Client: The target is UPF0235 protein D6807_05460, from Alphaproteobacteria.

Target sequence: MTRSSRSSIADDLVEERPDGVRLRLKVTPKASRNRCERLERDAEGVLRLRVAVTAAPEKGKANKAVITLLAKALGLAKGTLAVSTGETGRLKTLDIKGDAVELRRRIQAAIEACGLSKEG

Starting binder sequence: NQEEEEDENGLFTRKDINELIEMAENIIRNAKSVDALELGREIARTIAAESSDPDAMALVMRLMMLYRAAQ

Consultant: The structures and the changes in binding all come from computational predictions of the interface, and none is measured.

Client: The first trial is E50R, in the binder's second helix, where the glutamate just grazes target A77. What does reversing the charge do?

Consultant: The modelled interaction gets weaker, so the starting design remains the reference, the best so far on which each edit is made. The variant has no reliably predicted placement on the target, and the faint original contact doesn't explain the loss.

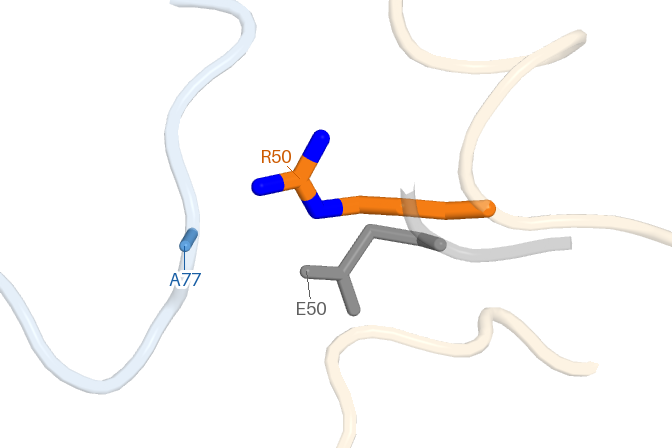
Binder edit E50R near target A77, with the old side chain gray, the new one orange and the target's residue blue. Throughout, dashed lines are the polar contacts of just the one model drawn; the description keeps to bonds found in a majority of the models.

Client: What about E42A, in the same helix? Binder E42 rests against target R106.

Consultant: It comes out far ahead in the prediction and becomes the reference. A42 only brushes target L74, G75 and R106, and binder M23 loses its contact with target A73. The glutamate has no salt bridge with R106 to lose, and a smaller side chain may let the helix settle more comfortably against the target.

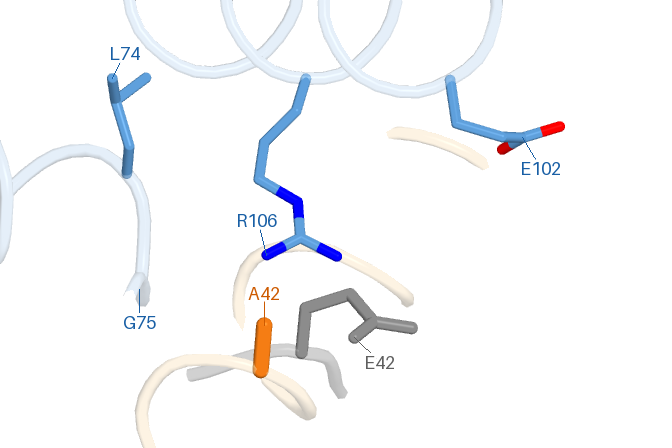
Binder edit E42A with target L74, G75, E102 and R106.

Client: Then A42R replaces that alanine, and its light contact with target L74, G75 and R106, with a long, positive side chain.

Consultant: The modelled interaction gets much weaker, and A42 stays. The arginine forms a salt bridge with target E102, and binder M23 gains contacts with target K72 and A73. But R42 also presses against target R106, another positive residue. Repulsion and bulk probably outweigh the added contacts.

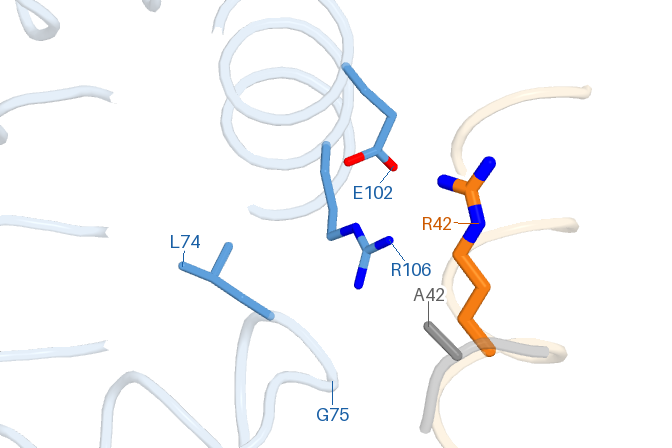
Binder edit A42R with target L74, G75, E102 and R106.

Client: In the binder's first helix, L20 lies against target K72. How does L20V fare?

Consultant: It falls far behind in the prediction, with no dependable bound arrangement. Lysine has a long hydrocarbon stem that nonpolar side chains can cover, and valine may be too short to reach it. Valine is also less favorable in a helix than leucine.

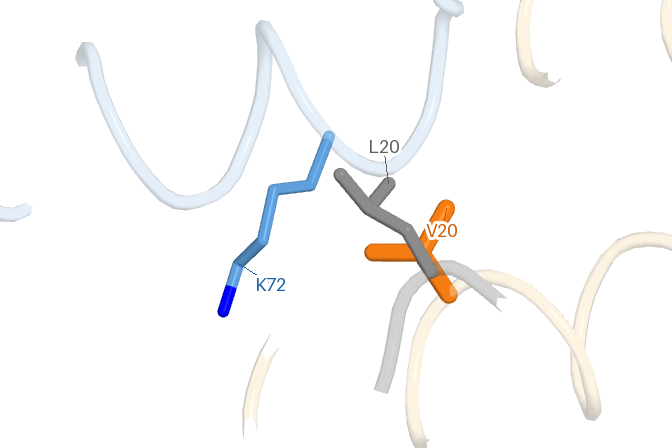
Binder edit L20V beside target K72, with the variant laid onto the reference's pose.

Client: Binder I43, in the second helix, makes only glancing contact with target K72, A73 and G75. What happens with I43N?

Consultant: The result is a much weaker modelled interaction, and the binder's placement becomes uncertain. Asparagine's polar amide may lack hydrogen-bond partners here, or isoleucine may help hold the binder's own helices together. Light contact with the target doesn't necessarily make a residue dispensable.

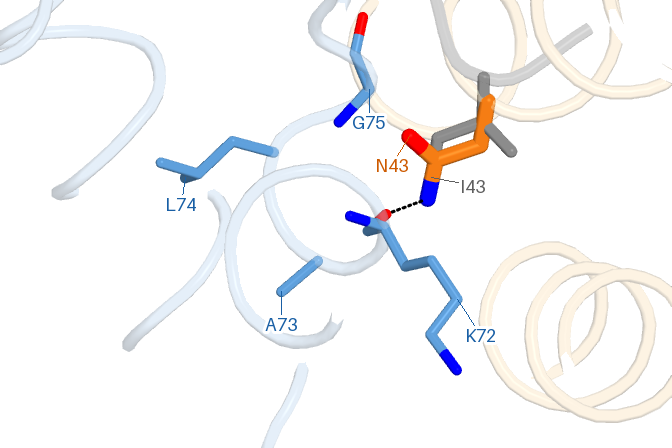
Binder edit I43N with target K72, A73, L74 and G75.

Client: F12Q is in the loop before the binder's first helix. The phenylalanine nestles among target T68, A71, K72 and K78.

Consultant: Glutamine comes out far behind in the prediction, which yields no trustworthy complex. The broad aromatic ring likely covers the methyl groups and lysine stems of this patch in a way that a flexible, polar side chain cannot.

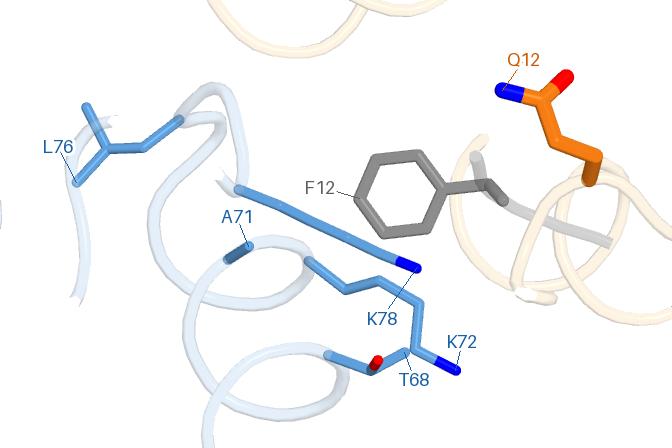
Binder edit F12Q, laid onto the reference's pose, with target T68, A71, K72, L76 and K78.

Client: And V34E? Binder V34 sits in the second helix and has no consistent contact with the target.

Consultant: The modelled interaction is essentially unchanged, so the reference keeps valine. Glutamate finds no lasting partner either, which suggests that the position tolerates a charge because it lies outside the interface.

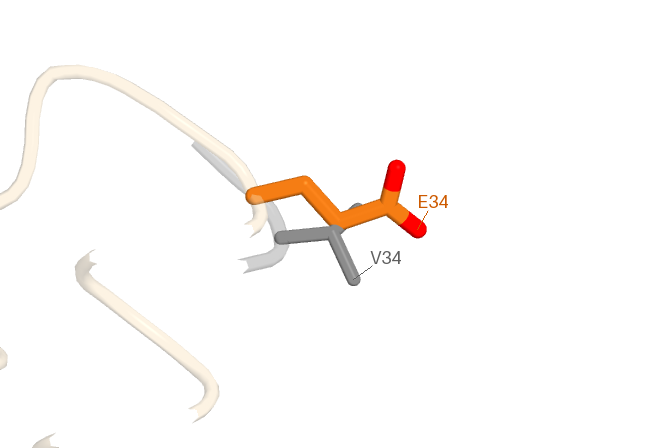
Binder edit V34E, with no target residue close enough to be drawn.

Client: Binder D16, in the first helix, leans on target K72 and forms a salt bridge with it. What does D16E do?

Consultant: It makes the modelled interaction much weaker. E16 still touches K72, but its salt bridge moves to target K78, and the backbone hydrogen bond from binder L11 to K78 disappears. The charge is the same, so the extra carbon probably puts it in a less useful place and disturbs the neighboring loop.

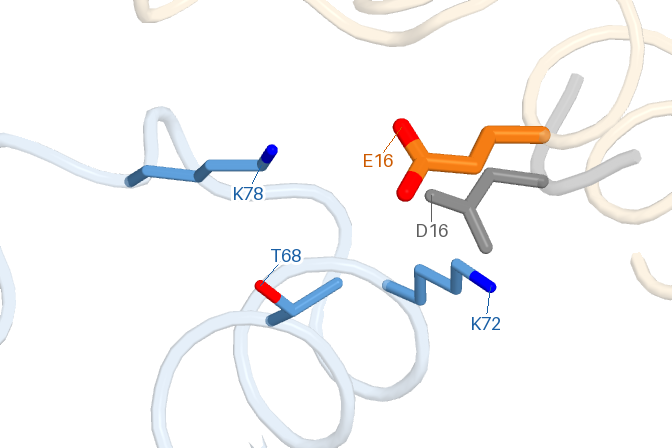
Binder edit D16E with target T68, K72 and K78.

Client: L11R changes that loop residue, whose backbone hydrogen-bonds to target K78. How does it compare?

Consultant: This one comes out ahead in the prediction, so the reference now carries L11R/E42A. R11 keeps the backbone hydrogen bond, and binder M23 picks up a contact with target K72. The arginine side chain shows no new partner, so the benefit may be indirect, and the contacts leave its cause open.

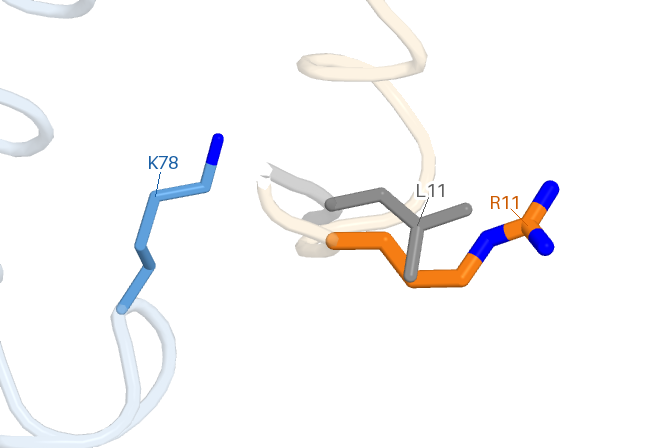
Binder edit L11R beside target K78.

Client: Binder L39 reaches from the second helix to target L74, R106, A109 and A110. What comes of L39V?

Consultant: The modelled interaction weakens greatly, and no convincing docked position emerges. Leucine appears to fill a largely nonpolar patch on the target. Valine is nonpolar too, but it is shorter and branches next to the backbone, so it probably leaves that space unfilled.

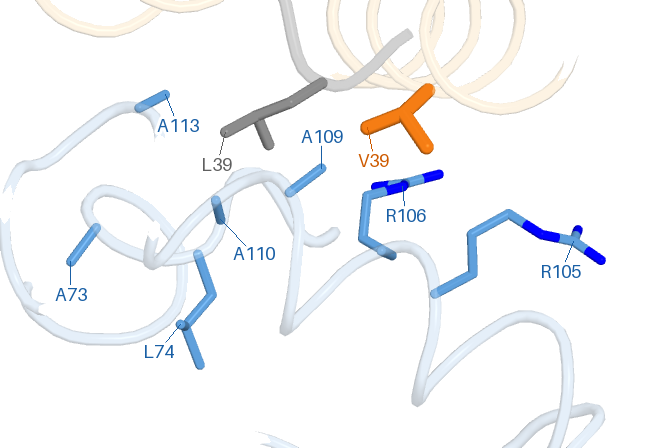
Binder edit L39V with target A73, L74, R105, R106, A109, A110 and A113.

Client: F12L swaps the binder's ring, which sits against target T68, A71, K72 and K78, for another hydrophobic side chain. Where does that land?

Consultant: Far behind the reference in the prediction. The binder shifts, leaving L12 against target N34, T68 and K72. Binder D16 and E19 both lose their salt bridges with K72: D16 now hydrogen-bonds to target N34, and E19 pairs with target R33. Hydrophobicity alone seems insufficient, and the ring's size and shape may be what keeps the binder aligned.

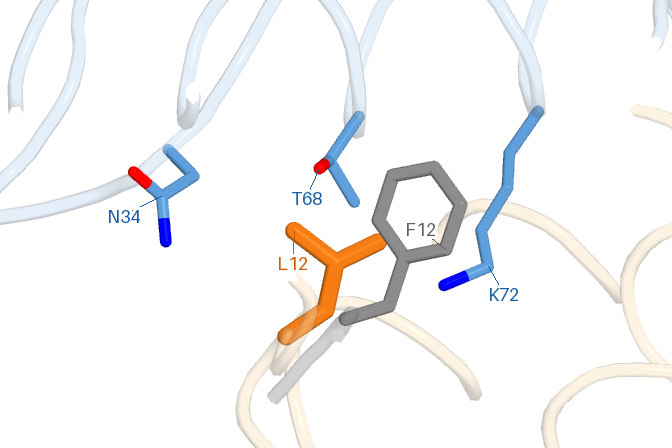
Binder edit F12L with target N34, T68 and K72, with the old binder laid onto the new pose.

Client: Binder D7, earlier in that loop, has no regular partner on the target. What about D7W?

Consultant: The two designs come out about level in the prediction, and D7 stays. Tryptophan does lie against target K64, I67 and K78, but the added contact brings no clear advantage. Perhaps the cost of ordering a flexible loop cancels the gain from covering more surface.

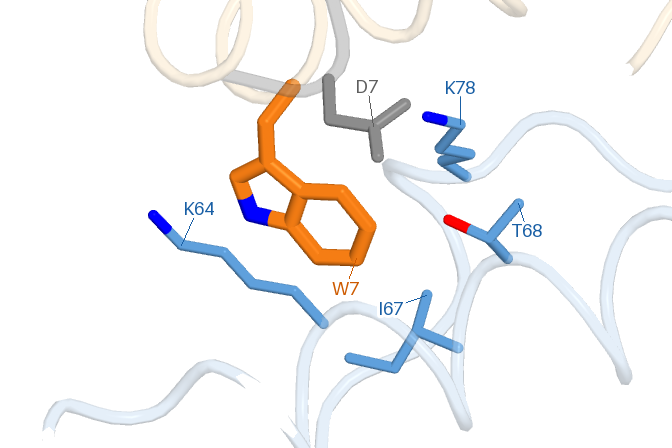
Binder edit D7W with target K64, I67, T68 and K78.

Client: In the binder's first helix, I27 meets target A113. How does I27Y turn out?

Consultant: With tyrosine, the modelled interaction is far weaker. Y27 still meets A113, so the contacts alone don't account for the drop. One possibility is that the larger ring and its hydroxyl fit poorly in a space suited to a compact, nonpolar side chain.

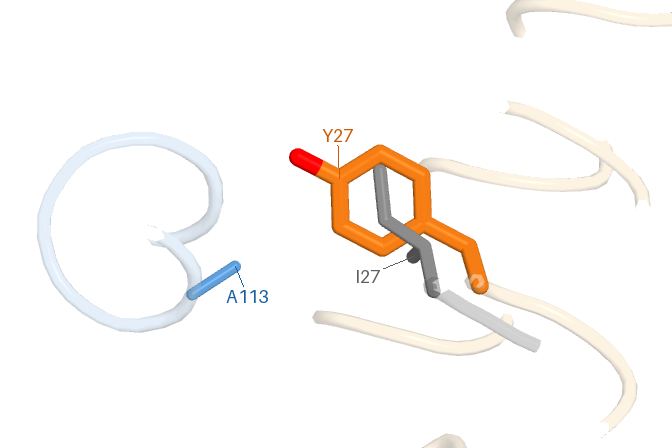
Binder edit I27Y beside target A113.

Client: A42I returns to the binder alanine that skims target L74, G75 and R106. What does a larger, uncharged residue do there?

Consultant: It comes out behind in the prediction. I42 rests against target R106, as glutamate and arginine do at this position. Negative, positive and nonpolar side chains all trail alanine, which points to small size as the useful property.

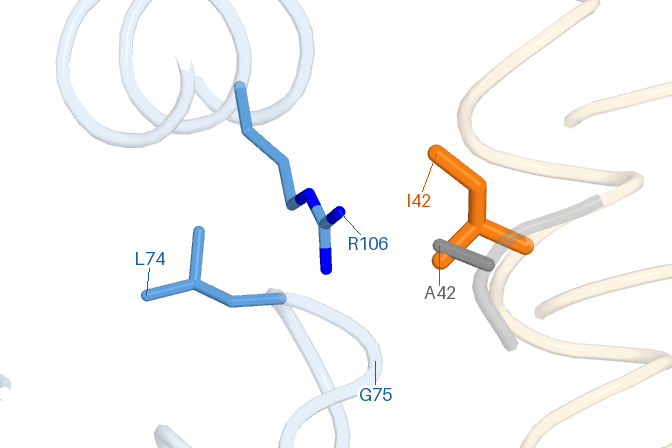
Binder edit A42I with target L74, G75 and R106.

Client: With F12N, asparagine takes the binder ring's place among target T68, A71, K72 and K78. What is the effect?

Consultant: The modelled interaction gets much weaker, and the variant cannot be placed with confidence. Asparagine is both small and polar, so it likely supplies little of the nonpolar surface that phenylalanine offers.

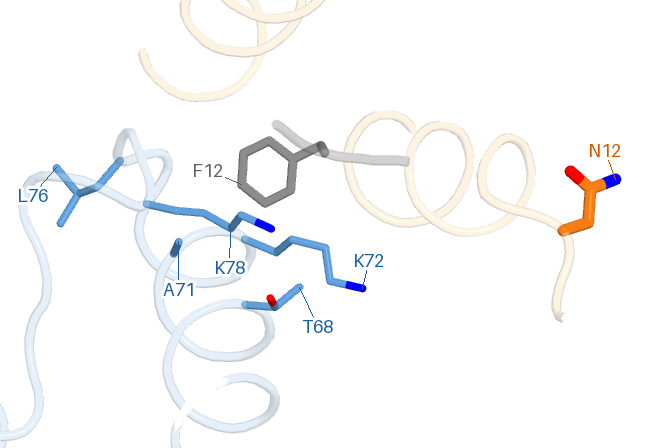
Binder edit F12N, laid onto the reference's pose, with target T68, A71, K72, L76 and K78.

Client: And F12E? That puts a negative charge where binder F12 touches target T68, A71 and the lysines K72 and K78.

Consultant: The prediction puts it far behind, without a reliable binding geometry. Glutamate could in principle pair with a lysine, but this spot seems to call for a ring against the lysine stems more than a charge near their tips.

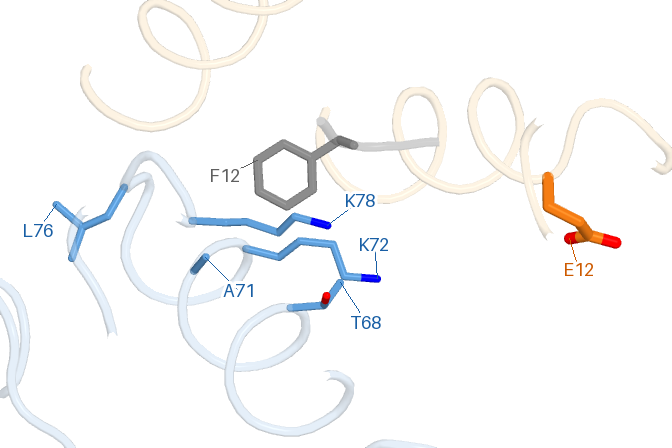
Binder edit F12E, laid onto the reference's pose, with target T68, A71, K72, L76 and K78.

Client: L20M changes the binder's first-helix leucine that lies against target K72. How does methionine do?

Consultant: The modelled interaction gets stronger, and L20M joins the reference. M20 contacts the same lysine, so no new partner explains the gain. Its longer, unbranched side chain may follow the lysine's stem more closely, which would also fit the large loss with the shorter valine.

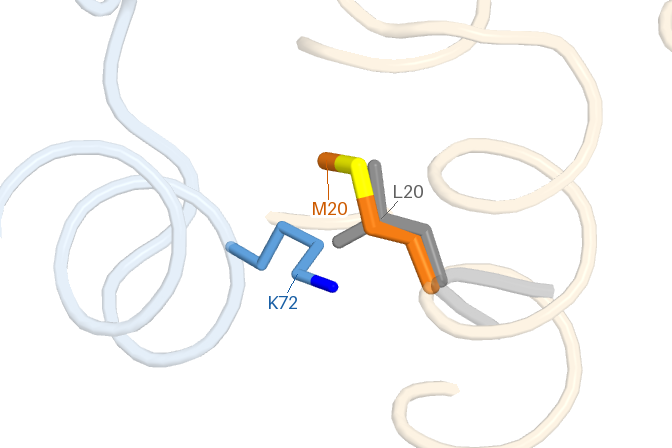
Binder edit L20M beside target K72.

Client: Which design is best overall?

Consultant: The one carrying L11R/L20M/E42A. It comes out far ahead of the start in the prediction, and its interface is modelled with confidence.

Final binder sequence: NQEEEEDENGRFTRKDINEMIEMAENIIRNAKSVDALELGRAIARTIAAESSDPDAMALVMRLMMLYRAAQ

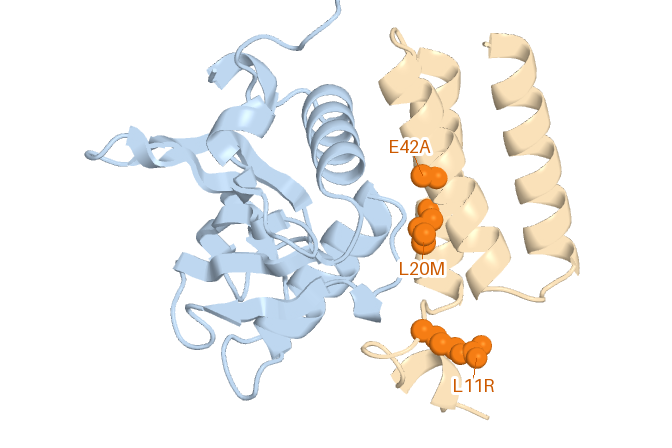
The whole final complex, with the target pale blue, the binder pale orange and the side chains changed by L11R/L20M/E42A as orange spheres.

Client: So what does this target want from a binder?

Consultant: The predictions favor a binder that surrounds target K72 with both nonpolar surface and negative charge. Binder F12 sets an aromatic ring against target A71, K72 and K78, while binder M20 and M23 lie along K72. Binder D16 and E19 form salt bridges with that lysine, with the shorter aspartate preferred at 16. Position 11 holds target K78 through a backbone hydrogen bond, and arginine is favored over leucine there.

On the binder's second helix, they favor leucine at 39 against target L74, R106, A109 and A110, a small alanine at 42, and nonpolar isoleucine at 43 beside target G75. Back on the first helix, isoleucine at 27 suits target A113. Binder T46 hydrogen-bonds to the backbone of target G75, and binder D35 forms a salt bridge with target R105, though no trial tests these two, or binder E19 and M23.

The predictions argue against replacing the ring at binder position 12, shortening 20 or 39 to valine, lengthening 16 or making 43 polar. They also disfavor tyrosine at 27, arginine at 50 and bulk at 42, especially a positive side chain beside target R106.